# Reading a nanobody interface with a UPF0102 protein

The target is EOI86_13195, a UPF0102 protein from Alphaproteobacteria, and the binder is a nanobody.

Target sequence: MSDTRKQAERRGRWAETFAFLYLVAKGYRPVARRLKTPVGELDLVMRRGEILAVVEVKARPSLDLAAEAISPRQWQRLMRAVEWLTAGRPALARLAIRFDAVLVSGVSIRHVKDAWRP

Starting nanobody: QVQLQESGGGLVQAGGSLRLSCTVSGRISEYSNLGWFRQAAGKGREFVAAMSLFFGRTYHTDSVKGRFTISKDSAKNTMYLQMNSLKPEDTAVYYCAHNSRTLGGVAEKFFDNWGQGTQVTVSS

Computed backbone of the complex, before any changes:
Amino acid sequence: MSDTRKQAERRGRWAETFAFLYLVAKGYRPVARRLKTPVGELDLVMRRGEILAVVEVKARPSLDLAAEAISPRQWQRLMRAVEWLTAGRPALARLAIRFDAVLVSGVSIRHVKDAWRP
Amino acid sequence: QVQLQESGGGLVQAGGSLRLSCTVSGRISEYSNLGWFRQAAGKGREFVAAMSLFFGRTYHTDSVKGRFTISKDSAKNTMYLQMNSLKPEDTAVYYCAHNSRTLGGVAEKFFDNWGQGTQVTVSS
């Protein structure tokens, strides 16, 4: 693995950890981190009140870049991954699911609530 | 805009049954939730039952589990609440409601369209 790829992986782990701690400080409780499911991986799943936030963490060169739209196919995959996560867990299954983005650039961070809708 | 119309309310003796209907006019997304709420006189509106169309899941508040069943007839665009073993404390105005904004969720604040309500009175 090249040094550039190792740096990118480190930046990705930093961004995820930063996003996690940031959301905890905002009052979110952790549900899952880097969860592998049969239909894909979930970056962060967090809970606050009646909301189950499914969070995609995006490391960016700057926060001026808007979050990219996700395809209907990727959105369907995220929905099925959440369905898998909440199966057999009634306390989670009752929550409203919201798809969020957290954009990270170095030590700058932006939480975009409700970044994707059907 | 989705519009909702309840029917099937009335007076019934304790232990009896009623089936409420909610006819939905307009288009509803496969990601929508439909639900039933009730409001007894002098009290706040409380959650009774809901269904998530995408997940095919149903939800019931604990006090009605085993007695009430929510269902939907897709051909008629109609949601039902089958209420069995009715008790006087089930007396309330029953509302059907629609949530178009979130996937899942049973809290009242997520429901953005409401019917006019139908009275259910359970005599002792």

The site spans helical residues from Met79 to Arg94, strand residues including Ile51, Ala96, Ile97 and Phe99, and loop residues such as Glu50 and Pro118. Numbering runs sequentially along each chain, without an antibody numbering scheme.

All structures and binding outcomes here come from computer prediction, not measurement. Each trial makes one swap in the reference, the best design so far.

## 1. Gly105 to Lys

Gly105, in the binder's CDR3 loop, forms a backbone hydrogen bond with the target's Leu95. The swap is predicted to be very harmful and is dropped. No reliable bound structure emerges, so one can only infer that the loop needs glycine's small size or flexibility.

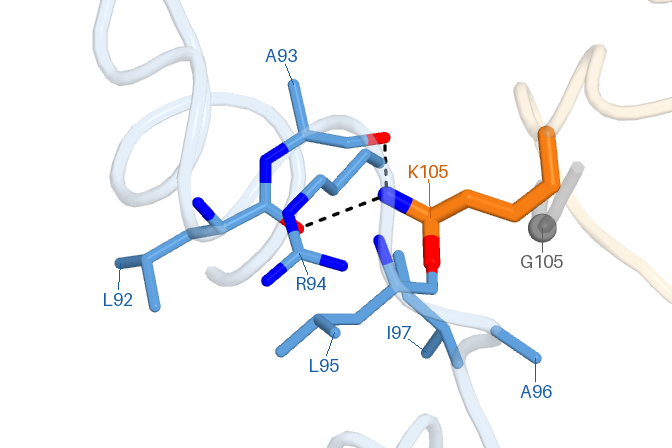
Gly105 to Lys near target Arg94, Leu95 and Ala96, with the old side chain gray, the new one orange and target residues blue. Dashes in these pictures mark polar contacts in a single prediction; the description keeps to bonds found in a majority of the models.

## 2. Phe110 to Ser

Phe110 in CDR3 rests against the target's Glu50, Ile51 and Ala96. Serine comes out behind in the prediction, so phenylalanine stays. The new residue only grazes Ala96, and binder Leu103 loses its packing against target Ile97. A small polar group probably leaves this largely nonpolar patch uncovered.

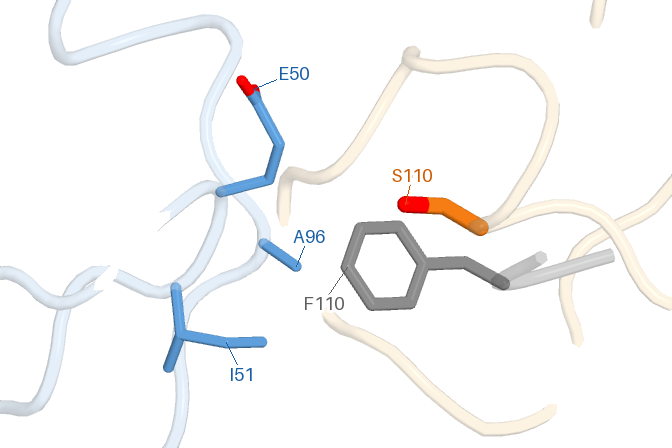
Phe110 to Ser beside target Glu50, Ile51 and Ala96.

## 3. Arg57 to Lys

Arg57 in CDR2 hydrogen-bonds to the target's Glu83 backbone and to Thr86, which it also lies against. The swap is predicted to be harmful and is not kept. Lysine loses both bonds and merely brushes target Ala87. Since the charge is unchanged, arginine's reach and multiple hydrogen-bond donors are probably what count.

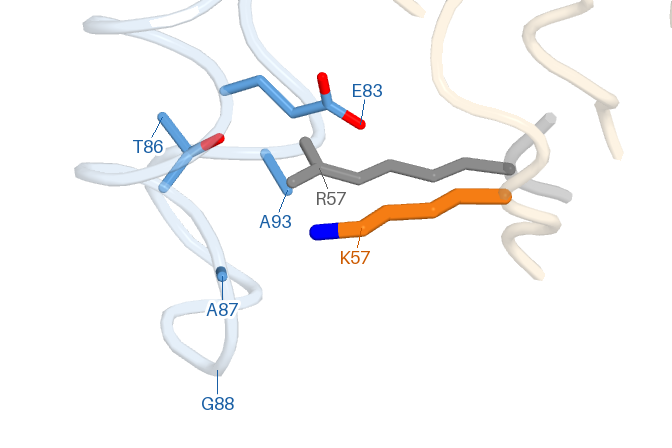
Arg57 to Lys near target Glu83, Thr86 and Ala87.

## 4. Tyr31 to Phe

Tyr31 in CDR1 contacts the target's Trp75, Met79 and Pro118 and hydrogen-bonds to Gln76. Removing its hydroxyl is predicted to be harmless but brings no gain, so the reference stands. Phenylalanine keeps only Met79 and Pro118, and binder Leu103 loses its packing on target Ile97. The Gln76 bond apparently contributes little.

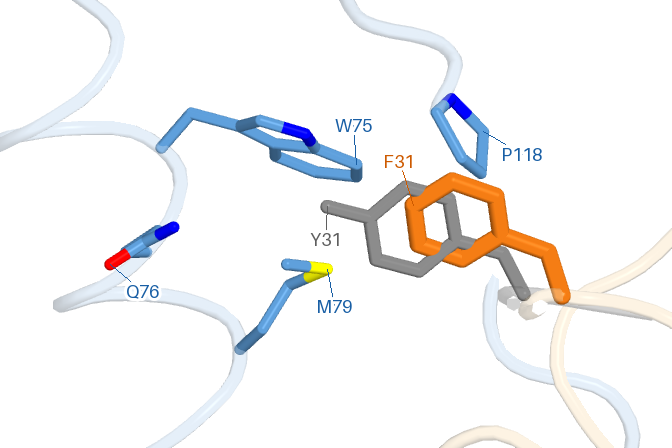
Tyr31 to Phe among target Trp75, Gln76, Met79 and Pro118.

## 5. Phe55 to Leu

Phe55 in CDR2 sits against the target's Glu83 and Ile97. Leucine comes out ahead in the prediction and joins the reference. It touches only Ile97. Binder Phe54 gains target Trp75, while binder Tyr31 loses Met79 and Gly105 loses its bond to Leu95. The contacts alone do not explain the gain, but a smaller nonpolar side chain may fit more easily between helix and strand.

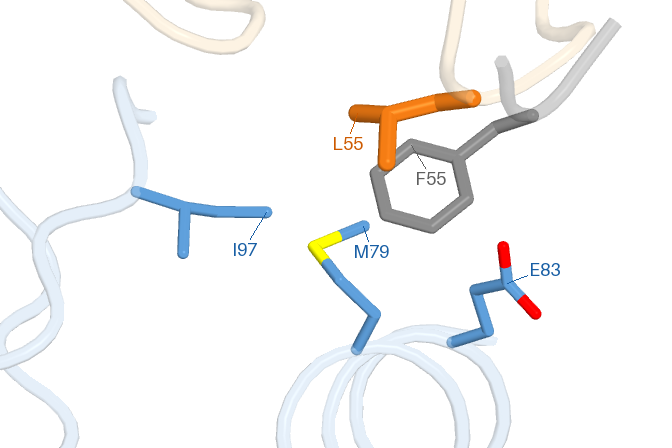
Phe55 to Leu near target Met79, Glu83 and Ile97.

## 6. Phe54 to Ile

Phe54 in CDR2 now leans on the target's Trp75 and Met79. This swap is predicted to be helpful and is carried forward.

Isoleucine only skims target Met79 and Pro118, but its surroundings change. Binder Tyr31 gains a hydrogen bond to the Pro118 backbone, binder Ser100 bonds through its backbone to target Arg117, and binder Leu103 trades Met79 for Phe99. Removing the ring may let the nanobody settle against the end of the target chain.

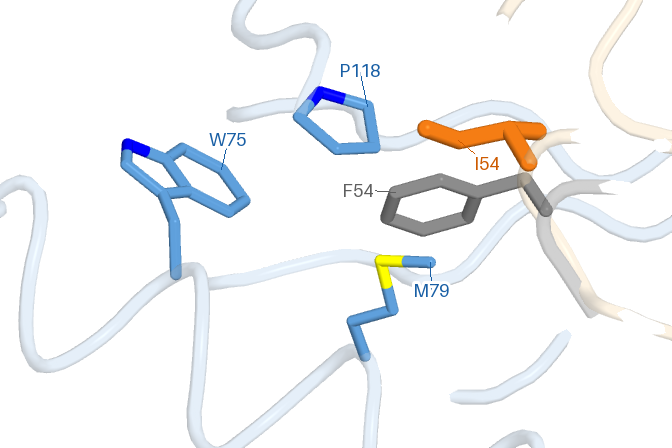
Phe54 to Ile near target Trp75, Met79 and Pro118.

## 7. Phe110 to Trp

Binder Phe110 still covers the target's Glu50, Ile51 and Ala96. Tryptophan falls far behind in the prediction and is discarded. The model finds no convincing way to place the binder, leaving no contacts to interpret. The double ring may simply be too large.

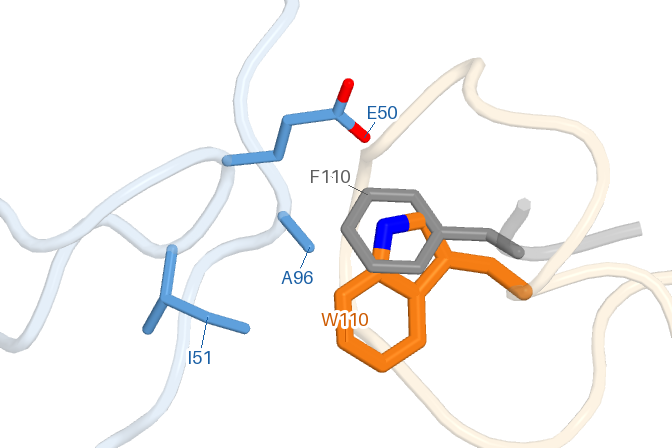
Phe110 to Trp with target Glu50, Ile51 and Ala96.

## 8. Phe110 to Leu

Here leucine replaces the binder's ring on target Glu50, Ile51 and Ala96. The prediction comes out level, and phenylalanine stays.

Leucine makes only glancing contact with Glu50 and Ala96. Binder Ile54 gains target Pro118, while binder Arg57 loses its Glu83 bond and Tyr59 its packing on Ala93. Alongside serine and tryptophan, this suggests that moderate nonpolar bulk matters more than aromaticity.

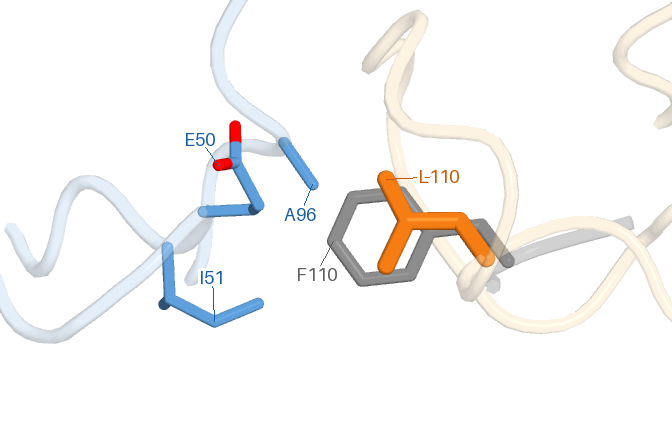
Phe110 to Leu next to target Glu50, Ile51 and Ala96.

## 9. Leu103 to Val

Leu103 in CDR3 forms a backbone-to-backbone hydrogen bond with the target's Ile97 and nestles against Ile97, Phe99 and Pro118. Shortening it is predicted to be harmless, though no improvement, so the reference is unchanged. Valine keeps everything except Phe99, suggesting that the position tolerates a smaller nonpolar residue.

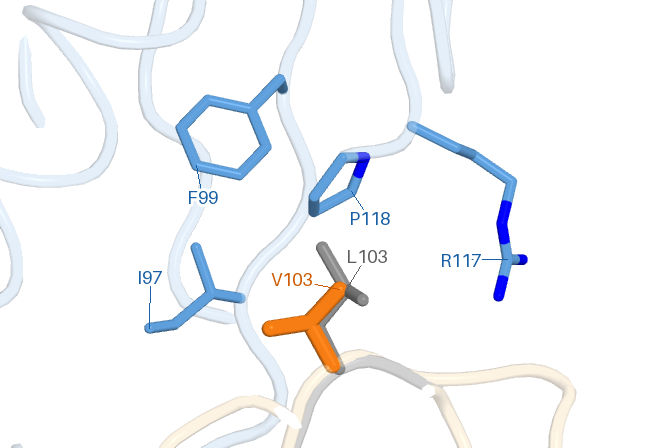
Leu103 to Val near target Ile97, Phe99 and Pro118.

## 10. Leu103 to Ile

Binder Leu103, still against target Ile97, Phe99 and Pro118, changes to its isomer. Isoleucine comes out ahead in the prediction and enters the reference.

Its contacts match leucine's, so they do not explain the gain. Branching next to the backbone favors an extended conformation, which could support the hydrogen bond to Ile97. Valine shares that branching but misses Phe99, so shape and reach may both be needed for the benefit.

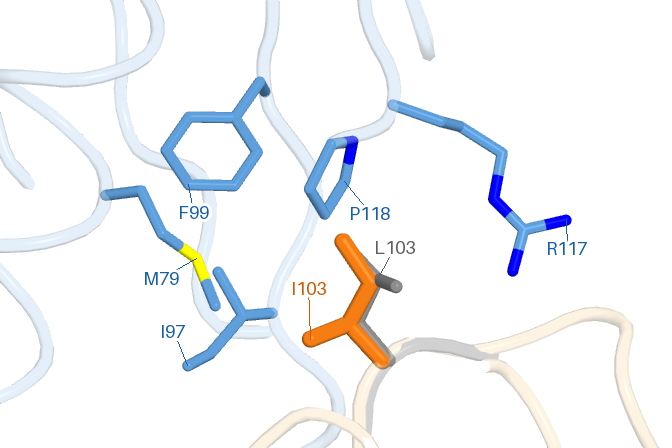
Leu103 to Ile among target Ile97, Phe99 and Pro118.

## 11. Tyr59 to Phe

Tyr59 in CDR2 lies along the target's Ala93 and Arg94 and hydrogen-bonds to the Ala93 backbone. The swap is predicted to be harmful, so tyrosine remains.

Phenylalanine keeps the packing but cannot make the bond, the likeliest cause. Binder Ile54 and Ile103 gain target Met79, but binder Tyr31 and Ile103 lose their Pro118 bond and contact, respectively, and Leu55 loses a contact with Glu83 that it has in the current reference.

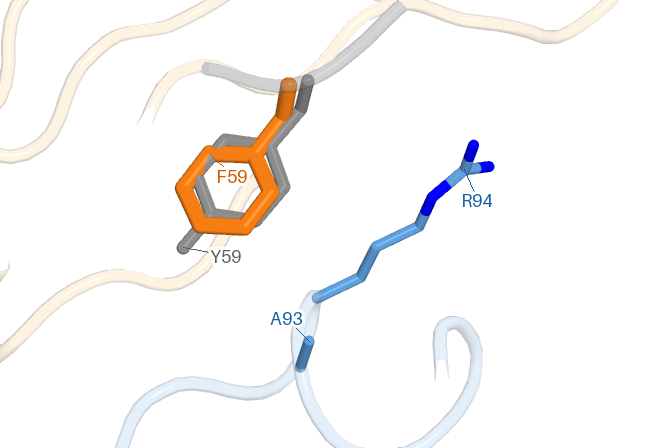
Tyr59 to Phe beside target Ala93 and Arg94.

## 12. Tyr31 to Phe

The swap from trial 4 returns, but binder Tyr31 now touches the target's Pro118 and hydrogen-bonds to its backbone. This time phenylalanine comes out behind in the prediction and is set aside.

The ring contacts target Trp75 and Pro118, and binder Ile103 gains Met79, but the bond is gone. The hydroxyl seems to matter more with Pro118 as its partner than with Gln76, so a harmless swap is worth retesting after nearby changes.

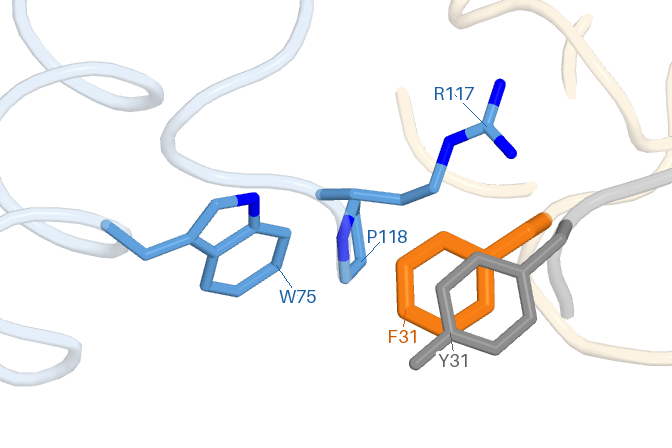
Tyr31 to Phe near target Trp75, Arg117 and Pro118.

## 13. Leu55 to Phe

Binder Leu55, now against the target's Glu83 and Ile97, reverts to its starting residue. The reversal is predicted to be strongly harmful, and leucine stays.

Phenylalanine keeps both contacts and adds target Met79, and binder Gly105 regains its Leu95 bond. However, binder Tyr31 loses its bond to Pro118. The ring may wedge the nanobody into a less favorable position despite the extra contacts.

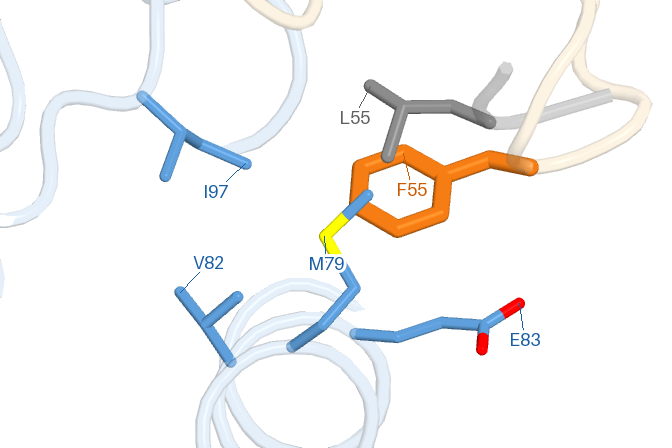
Leu55 to Phe among target Met79, Glu83 and Ile97.

## 14. Leu55 to Tyr

Tyrosine now takes binder Leu55's place against target Glu83 and Ile97. It comes out far behind in the prediction and is not adopted.

Of those two, it touches only Glu83. Binder Gly105 again bonds to target Leu95, Tyr31 exchanges its Pro118 bond for contact with Met79, and Tyr59 loses Arg94. Both rings disturb the same bond, which supports the idea that space is limited here.

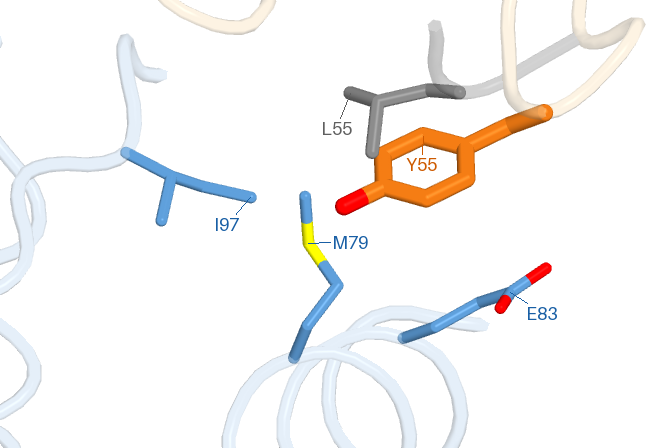
Leu55 to Tyr near target Met79, Glu83 and Ile97.

## 15. Gly104 to Val

Gly104 in CDR3 makes only faint contact with the target's Leu95 and Ala96. The swap is predicted to be very harmful and is dropped. No trustworthy complex results, so the cause is uncertain. Valine may crowd the target or prevent a backbone bend that glycine allows.

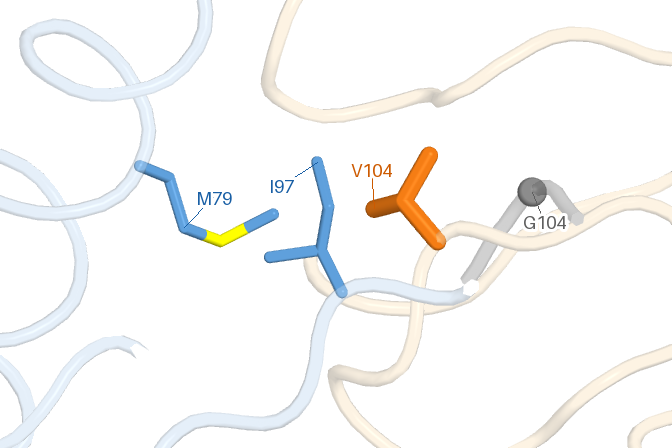
Gly104 to Val with target Met79 and Ile97.

## The resulting design and what the target wants

The best design carries Phe54 to Ile, Phe55 to Leu and Leu103 to Ile. It comes out far ahead of the start in the prediction, with a confidently modelled interface.

Final nanobody: QVQLQESGGGLVQAGGSLRLSCTVSGRISEYSNLGWFRQAAGKGREFVAAMSLILGRTYHTDSVKGRFTISKDSAKNTMYLQMNSLKPEDTAVYYCAHNSRTIGGVAEKFFDNWGQGTQVTVSS

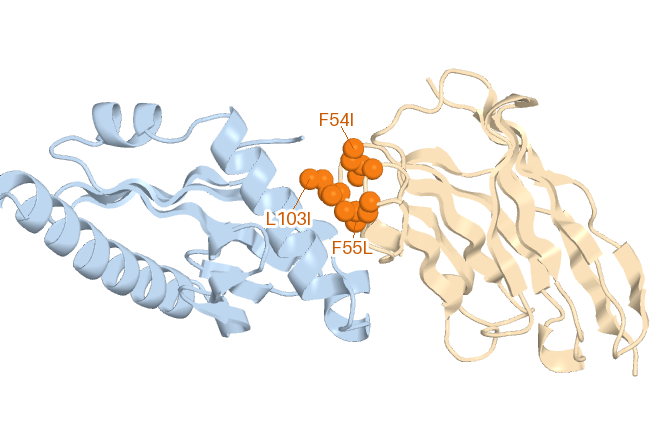
The final complex, with the target pale blue, the binder pale orange and side chains that differ from the start as orange spheres.

The predictions favor a CDR3 that follows the target's strand, with backbone hydrogen bonds from binder position 103 to target Ile97 and from Val106 to Arg94. Isoleucine does best of the residues tried at 103, covering target Ile97, Phe99 and Pro118. Binder position 110 prefers a moderately large nonpolar residue, phenylalanine or leucine, over serine or tryptophan. In CDR2, isoleucine at 54 and leucine at 55 outperform the rings tried there.

The favored polar anchors are binder Arg57, bonding to target Glu83 and Thr86, and the hydroxyls of binder Tyr59 and Tyr31, reaching the backbones of target Ala93 and Pro118. The predictions argue against removing those groups, putting a ring at binder position 55, or replacing its Gly104 or Gly105 with bulky residues.